Designing a minibinder against a DinB-like protein

The starting design is a 75-residue helical minibinder that rests its second and third helices against a DinB-like domain-containing protein from Bacteroidota. All structures and effects described here come from computation, not from experiment.

Target sequence: MNKAQIIHELQEKHQAFTDYLEPMNQSDFLFAQPHKWSAGQQLDHLVKSTKPLLLSIRLPKFVLKLVFGKANRASKTYEGLVEKYQLKLQEGGRASAAFIPPPIDFEQKSALSNQLNKIIQQLTKGISHFTEKDLDTIILPHPLLGKITYREMMYFTICHVQHHQGLIKKALQERQH

Starting binder sequence: NDDDFESISKRQLAKARRLFQRYLDTGDAFELLEAIAEAVKLGPDGLEIIREIKRAWRDRNDDDDDDDEEEEEEA

Modelled complex:
Amino acid sequence: MNKAQIIHELQEKHQAFTDYLEPMNQSDFLFAQPHKWSAGQQLDHLVKSTKPLLLSIRLPKFVLKLVFGKANRASKTYEGLVEKYQLKLQEGGRASAAFIPPPIDFEQKSALSNQLNKIIQQLTKGISHFTEKDLDTIILPHPLLGKITYREMMYFTICHVQHHQGLIKKALQERQH
Amino acid sequence: NDDDFESISKRQLAKARRLFQRYLDTGDAFELLEAIAEAVKLGPDGLEIIREIKRAWRDRNDDDDDDDEEEEEEA
């Protein structure tokens, strides 16, 4: 995906997620299978995993390159990154302690949803000033994937919201049966 | 208040070092972004911790074969 497609997918997929949550009643929002997260916890996790990325927009690009180095390979395709993420999850990848959410009350749904959409709006506005070369050259640290390019981090952010939306849908479907 | 002026500068440096220590303790790589952001605010006083962050990042990720971009992508 090029920069324009990435911006579109980031906005579309996060809006689709918050639109999915909007009509959700309290029973569905608070429901959690044993040892699994509720929809509220999934939402909080997404806020906590996207908010640090705003620092990557605010920091000078030369600082990021100095600290994390420059990419010495091409960025993966979107599908290639998704496959790598799924492999890391199967190997028992876990959210860090910083990303494990507390219980989330139903009354927090609107505020957290608005916060997530604001983070994505700020992120996409910042990315709009990046060149395509910047996306492939700048390395960012990822808690599970390690050293990835800025483009790959944006691919992760797109697939990550879809992954967590899928977990919510699966849990509610299984509760029906 | 001499304590107030020096304490503010020391507290700002301590915040950057605390964020960096959380990365060292938990492996949460996003803590490095926060630590760098705080260290940059310190100007020259943050340069040492930025060098420590760069070293720690490199030492922990040079041997990550699961994410070795050069060998996996170009082979």
């Amino acid at each position: 995906m090029n920069k324009a497609q990435i911006i579109h997918e980031l906005q579309e997929k996060h809006q689709a997620f918050t639109d999915y949550l909007e009509p959700m009643n309290q029973s569905d929002f608070l429901f959690a299978q044993p040892h699994k997260w509720s929809a509220g916890q999934q939402l909080d996790h997404l806020v906590k995993s996207t908010k640090p990325l705003l620092l990557s927009i605010r920091l000078p690009k030369f600082v990021l390159k100095l600290v994390f180095g420059k990419a010495n390979r091409a960025s993966k395709t979107y599908e290639g990154l998704v496959e790598k993420y799924q492999l890391k999850l199967q190997e028992g990848g876990r959210a860090s302690a910083a990303f494990i959410p507390p219980p989330i009350d139903f009354e927090q749904k609107s505020a957290l949803s608005n916060q997530l959409n604001k983070i994505i709006q700020q992120l996409t506005k910042g990315i709009s000033h990046f060149t395509e070369k910047d996306l492939d050259t700048i390395i960012l640290p990822h808690p599970l994937l390690g050293k990835i390019t800025y483009r790959e981090m944006m691919y992760f952010t797109i697939c990550h919201v879809q992954h967590h939306q899928g977990l919510i849908k699966k849990a509610l479907q299984e509760r029906q049966h | 208040n001499d304590d107030d002026f020096e304490s503010i500068s020391k507290r700002q440096l301590a915040k950057a070092r605390r964020l960096f220590q959380r990365y060292l303790d938990t492996g949460d790589a996003f803590e490095l972004l926060e630590a760098i952001a705080e260290a940059v605010k310190l100007g020259p006083d943050g340069l040492e911790i930025i060098r420590e962050i760069k070293r720690a990042w490199r030492d922990r990720n040079d041997d990550d074969d699961d994410d070795d971009e050069e060998e996996e992508e170009e082979a």

On the binder's second helix, A29 lies against target P141 and H142, and F30 sits among target P52, L53, F99, P143 and M153. Binder L32, L33, E34, I36, A37 and V40 cover a nonpolar stretch that includes target L55, L59, V67 and F68. From the third helix, binder K54 and W57 hydrogen-bond to the backbone of target L66 and F68, respectively. Each mutant is made from the best design so far, called the parent sequence, and is compared with it. Mutations always refer to the binder.

After F30Q, L33K, E34D and E70Y, how well does this binder bind? Probably far less well than before. The mutant cannot be placed reliably on the target, so its contacts are unknown. In the parent sequence, F30 occupies a hydrophobic pocket and L33 lies against target F68 and P141. Polar or charged replacements are plausibly costly to bury there.

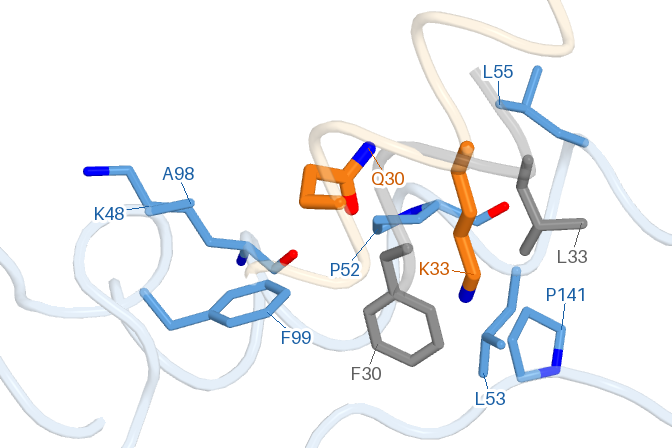
F30Q and L33K, laid onto the parent's pose near target P52, L53, F99 and P141, with old side chains gray, new ones orange and target residues blue. In every panel, a dashed line is a polar contact in that particular model; the text goes by what most predictions agree on, which may be fewer bonds.

What do D28Y, A29V and K54Y do to the binder's affinity? They are predicted to lower it sharply, and no dependable binding mode emerges. Branched valine may crowd target P141 and H142, where binder A29 fits, and tyrosine is unlikely to reproduce the hydrogen bond from binder K54 to target L66.

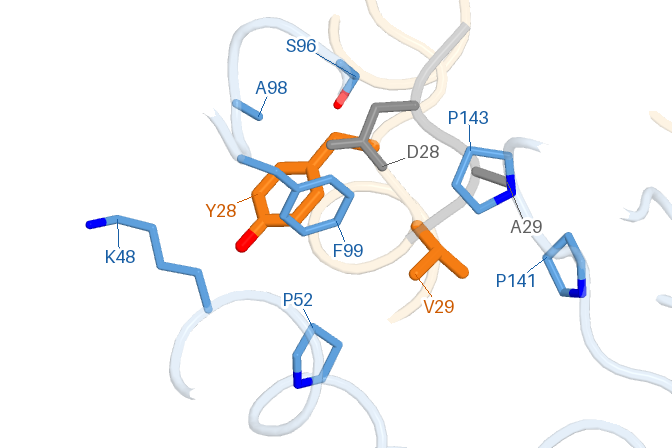
D28Y and A29V near target F99, P141 and P143.

Do A29Y, E34D and E69A damage the interface? Yes, binding likely suffers badly. Binder D34 still meets target L55, but A69 gives up the contact with target R73. The tyrosine reaches target P52, P141 and P143, while the binder shifts and its F30 loses target L53, P143 and M153. A large ring at position 29 may lever its neighbour out of the pocket.

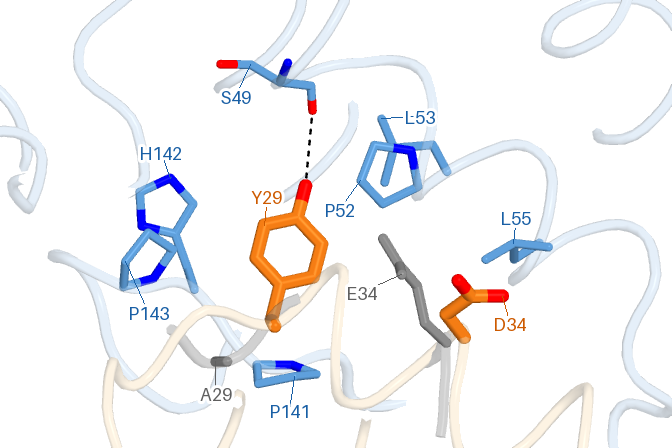
A29Y and E34D near target P52, L55, P141 and P143.

What verdict do L32Q, K54S and E73K earn? Strongly unfavourable: predicted binding falls, and the model finds no convincing placement. Glutamine puts a polar group where binder L32 touches target F68, and serine is probably too short to reach the backbone of target L66. Binder E73 has no lasting target contact to lose.

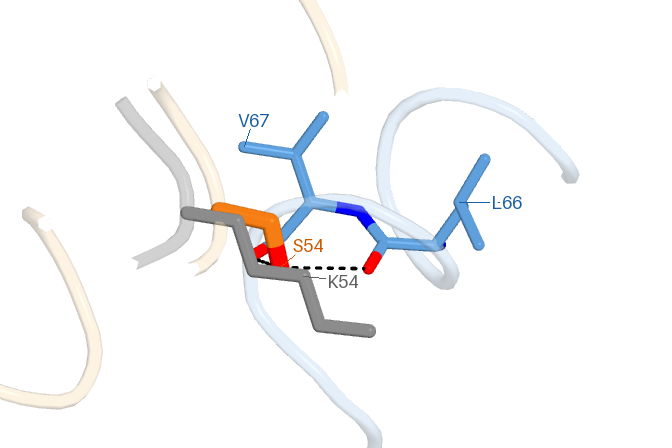
K54S beside target L66 and V67.

Are D28Y, A29F and D67K tolerated without loss of affinity? No, the predicted loss is large. Binder Y28 settles against target F99, F29 keeps only target P141, and position 67 stays clear of the target. As in the A29Y mutant, the binder moves and its F30 loses target L53, P143 and M153, which strengthens the suspicion that position 29 has little room.

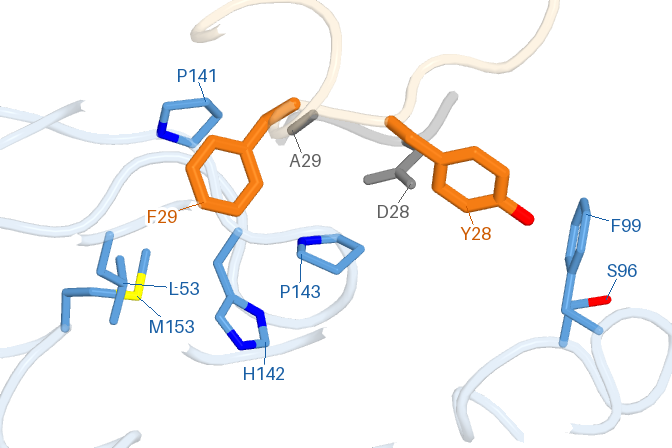
A29F and D28Y near target F99, P141, H142 and P143.

How well does the binder bind after I36E, K54R and D67E? Probably much less well, and its position on the target becomes uncertain. Binder I36 normally nestles among target L59, V67 and F68, which offer a carboxylate no charged partner. That makes I36E the chemical suspect, since the other two mutations preserve charge, though it is not tested alone.

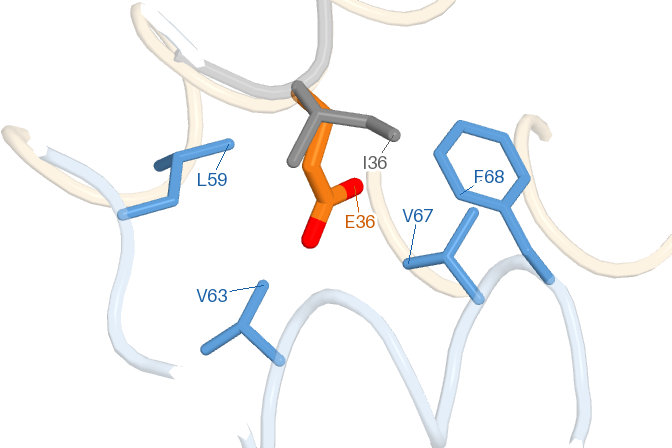
I36E among target L59, V63, V67 and F68.

What do L32V, E34Q and E70Q do to affinity? They lower it in the prediction. Binder V32 touches target F68 and P141, Q34 keeps target L55, and Q70 makes no stable contact. The binder shifts, bringing its W57 to target I139 and K147, but binder F30, L33 and A37 lose target P143, P141 and L55, respectively. The gains on the third helix apparently do not repay the losses on the second.

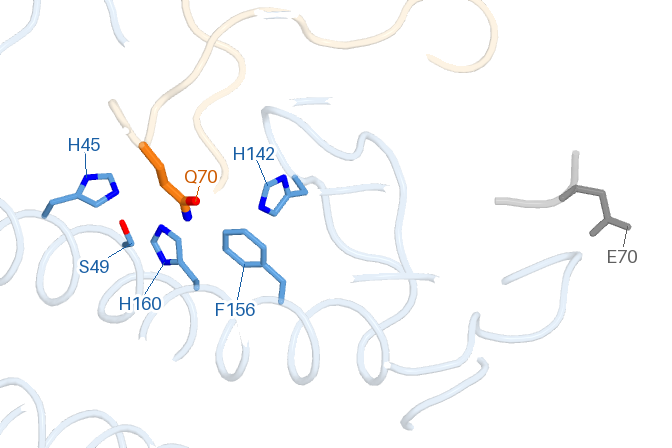
E70Q, with the old binder laid onto the new pose, and target H45, S49, H142, F156 and H160 drawn.

Do F30D, E34K, V40A and E69A harm the interface? Yes, binding likely suffers severely. Of the pocket around binder F30, the aspartate touches only target P52. Binder K34 still meets target L55, but the alanines at 40 and 69 let go of target L59 and R73, and binder K54 loses its hydrogen bond. Trading a buried ring for a small charged group is probably a major cost.

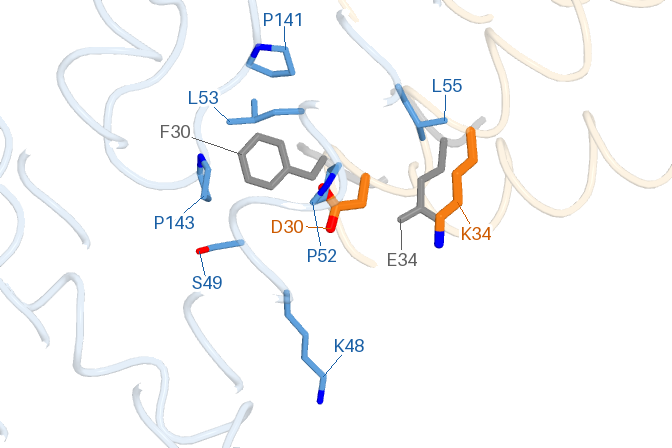
F30D and E34K near target P52, L53, L55 and P143.

What is the verdict on A29D, E34N, A37I and N61S? Unfavourable; computed binding goes down. Binder I37 adds target L59 to its contact with L55, and N34 keeps L55, but D29 loses target H142 and S61 loses target K147. In the shifted complex, binder D64 forms a salt bridge with target R73, yet F30 again comes away from target L53, P143 and M153. That loosened pocket may outweigh the additions.

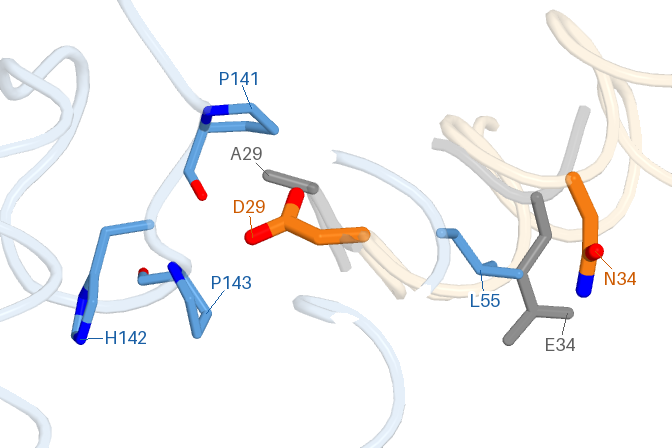
A29D and E34N near target L55, P141, H142 and P143.

Are E34Q, A37S and D66L tolerated? Yes, with predicted affinity about unchanged. Binder Q34 and S37 now only graze target L55. Position 66, previously a loop aspartate with no regular partner, lays its leucine against target A71, R73, I139, K147 and I148, and binder D65 pairs with target R73 as the complex shifts. Gains and losses may cancel, and the parent sequence is kept.

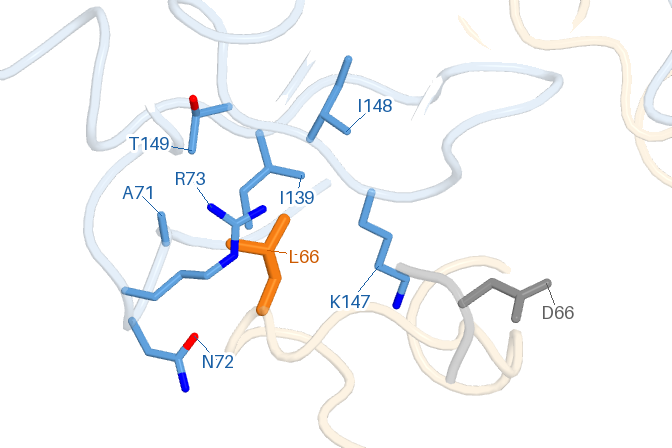
D66L, with the old binder laid onto the new pose, near target A71, R73, I139, K147 and I148.

After A29S, L33M and D66E, how well does the binder bind? Probably less well than before. Binder S29 hydrogen-bonds to the backbone of target P141, M33 extends to target L55 and S56, and E66 finds no partner. Against this, position 29 loses target H142 and binder F30 loses target L53. The contacts do not clearly explain the decline.

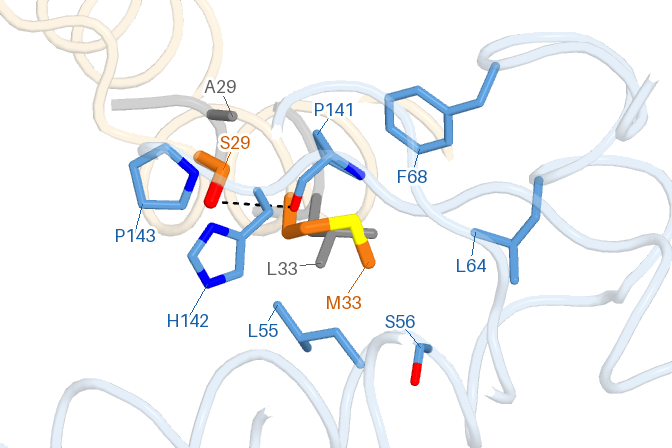
L33M and A29S near target L55, S56, F68 and P141.

How do D28Q, F30I and E70Q affect affinity? They are expected to lower it greatly. Neither glutamine holds a target contact, and binder I30 retains only target P52. The binder moves, its L33 trades target P141 for P52, and its K54 loses the hydrogen bond. Isoleucine is hydrophobic, so the pocket seems to need the reach and flat shape of phenylalanine as well.

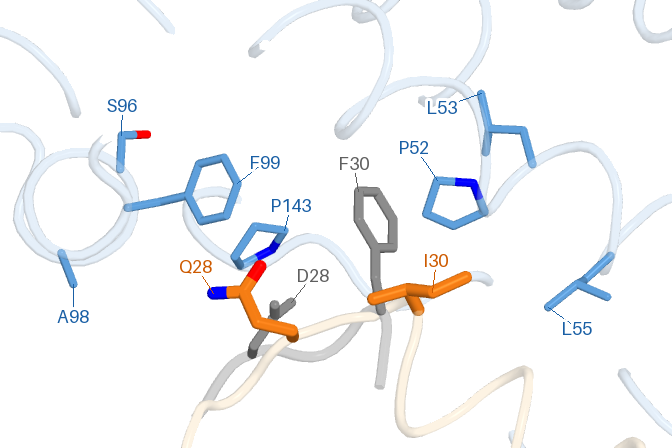
F30I and D28Q near target P52, L53, F99 and P143.

Do I36L, N61Y and E69D damage the interface? No, they likely benefit binding. Binder L36 keeps target L59, V67 and F68 and adds V63, fitting the idea that this patch prefers a nonpolar side chain. Binder Y61 meets target G146 in place of K147, and D69 forms a salt bridge with target K76 instead of resting on R73. Binder L33 loses target P141. No single mutation can be credited, and all three pass into the new parent sequence.

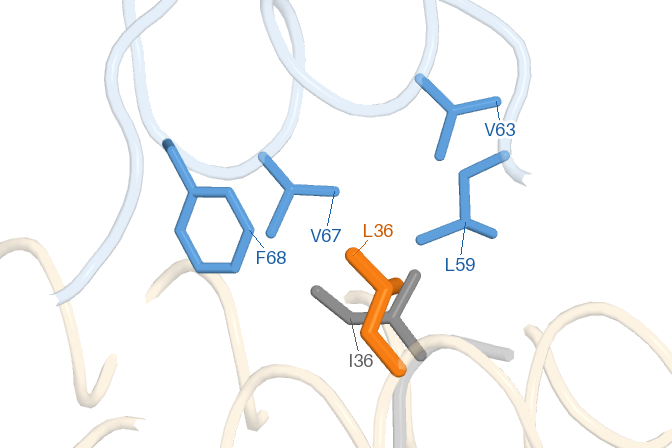
I36L among target L59, V63, V67 and F68.

What verdict do K54R, D68E and E70F receive? Neutral; predicted binding is roughly flat. Binder R54 preserves the hydrogen bond to the backbone of target L66 and the contact with V67, as suits another long hydrogen-bond donor. Binder E68 drops the salt bridges that D68 makes with target K76 and K84, perhaps offset by a new one between binder D65 and target R73. Binder F70 does not engage the target, and the parent sequence stays as it is.

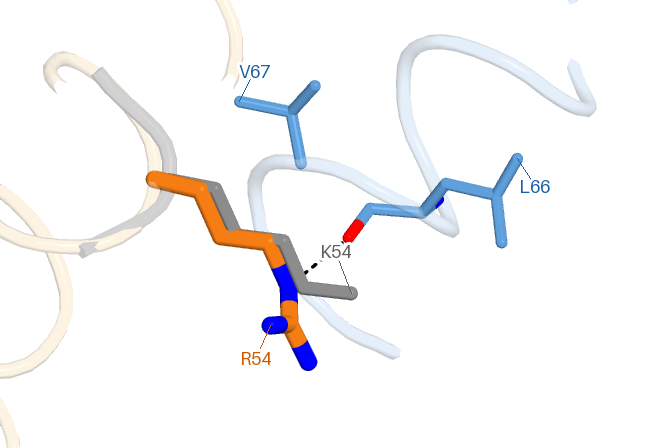
K54R beside target L66 and V67.

Are L33I, K54R, W57F and E70F tolerated without loss of affinity? Yes, and predicted affinity even improves. Binder I33 leaves target F68 for P52, L140 and P141. Binder F57 gives up the tryptophan's hydrogen bond but keeps target F68, P141 and K147, while Y61 gains P141 and K147. Binder R54 holds its backbone bond and F70 remains unengaged. Binder F30, L32 and E34 lose target L53, F68 and L55, respectively. Since K54R and E70F also appear in the preceding neutral mutant, repacking around target P141 by the other two mutations is the likelier cause. All four are carried forward into the parent sequence.

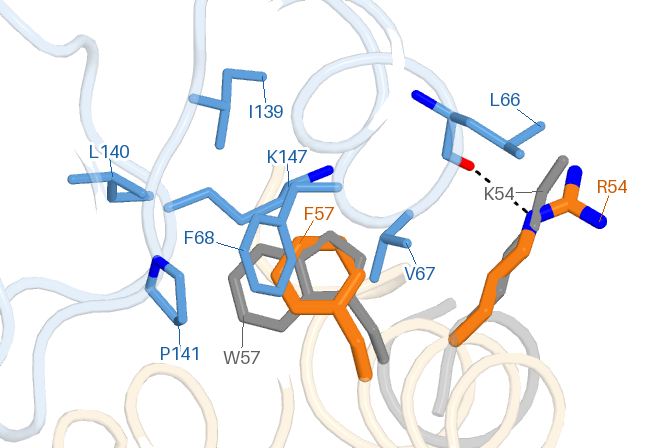
W57F and K54R near target L66, V67, F68, P141 and K147.

How well does the binder bind after A29H, F30K and D69F? Probably far less well. Binder K30 keeps only target P52 out of a pocket now formed by S49, P52, H142, P143 and M153, and H29 loses target H142. The binder shifts, pulling its I33 off target L140 and P141. Binder F69 reaches target R73, where D69 by now has no persistent contact, but this apparently cannot make up for the vacated pocket.

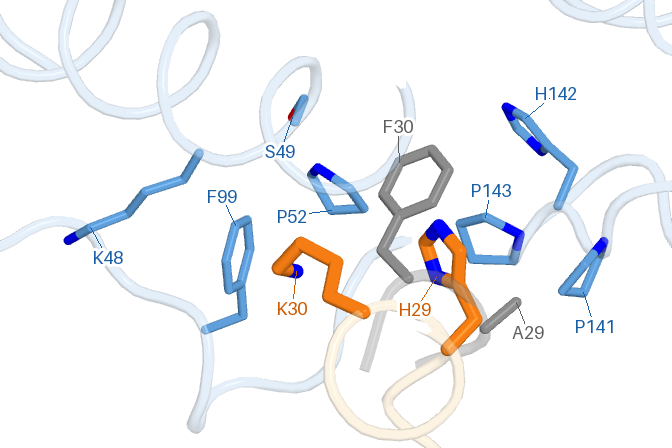
F30K and A29H near target S49, P52, P141, H142 and P143.

The best design overall carries L33I, I36L, K54R, W57F, N61Y, E69D and E70F. It is predicted to bind better than the starting design, and its interface is modelled with confidence.

Final binder sequence: NDDDFESISKRQLAKARRLFQRYLDTGDAFELIEALAEAVKLGPDGLEIIREIRRAFRDRYDDDDDDDDFEEEEA

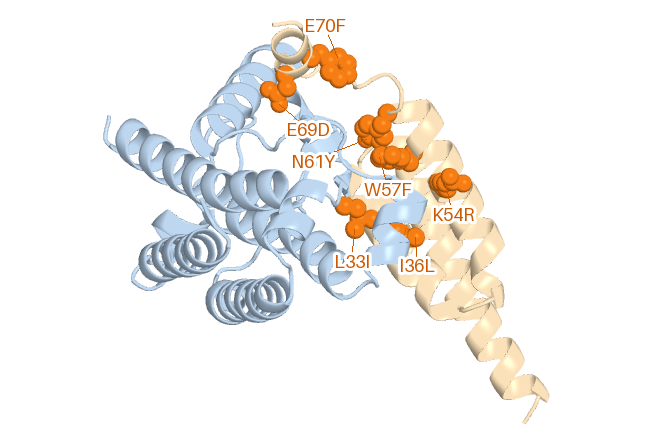
The whole final complex, with the target pale blue, the binder pale orange and the side chains that differ from the start as orange spheres.

For this target, the predictions favor a largely nonpolar binder face built around a small A29 beside target P141 to P143 and an aromatic F30 reaching target P52 and M153. Every mutant that replaces either is predicted to bind worse, though always with other mutations present. Further along that helix they favor aliphatic side chains: I33 against target L140 and P141, L36 against L59, V67 and F68, and A37 and V40 against L55 and L59. On the third helix they favor lysine or arginine at 54 to reach the backbone of target L66, with aromatic rings at 57 and 61 against target P141 and K147. They argue against bulk at binder position 29, polar or charged groups at 30, 33 and 36, and contacts at the rim that come at the cost of unseating F30.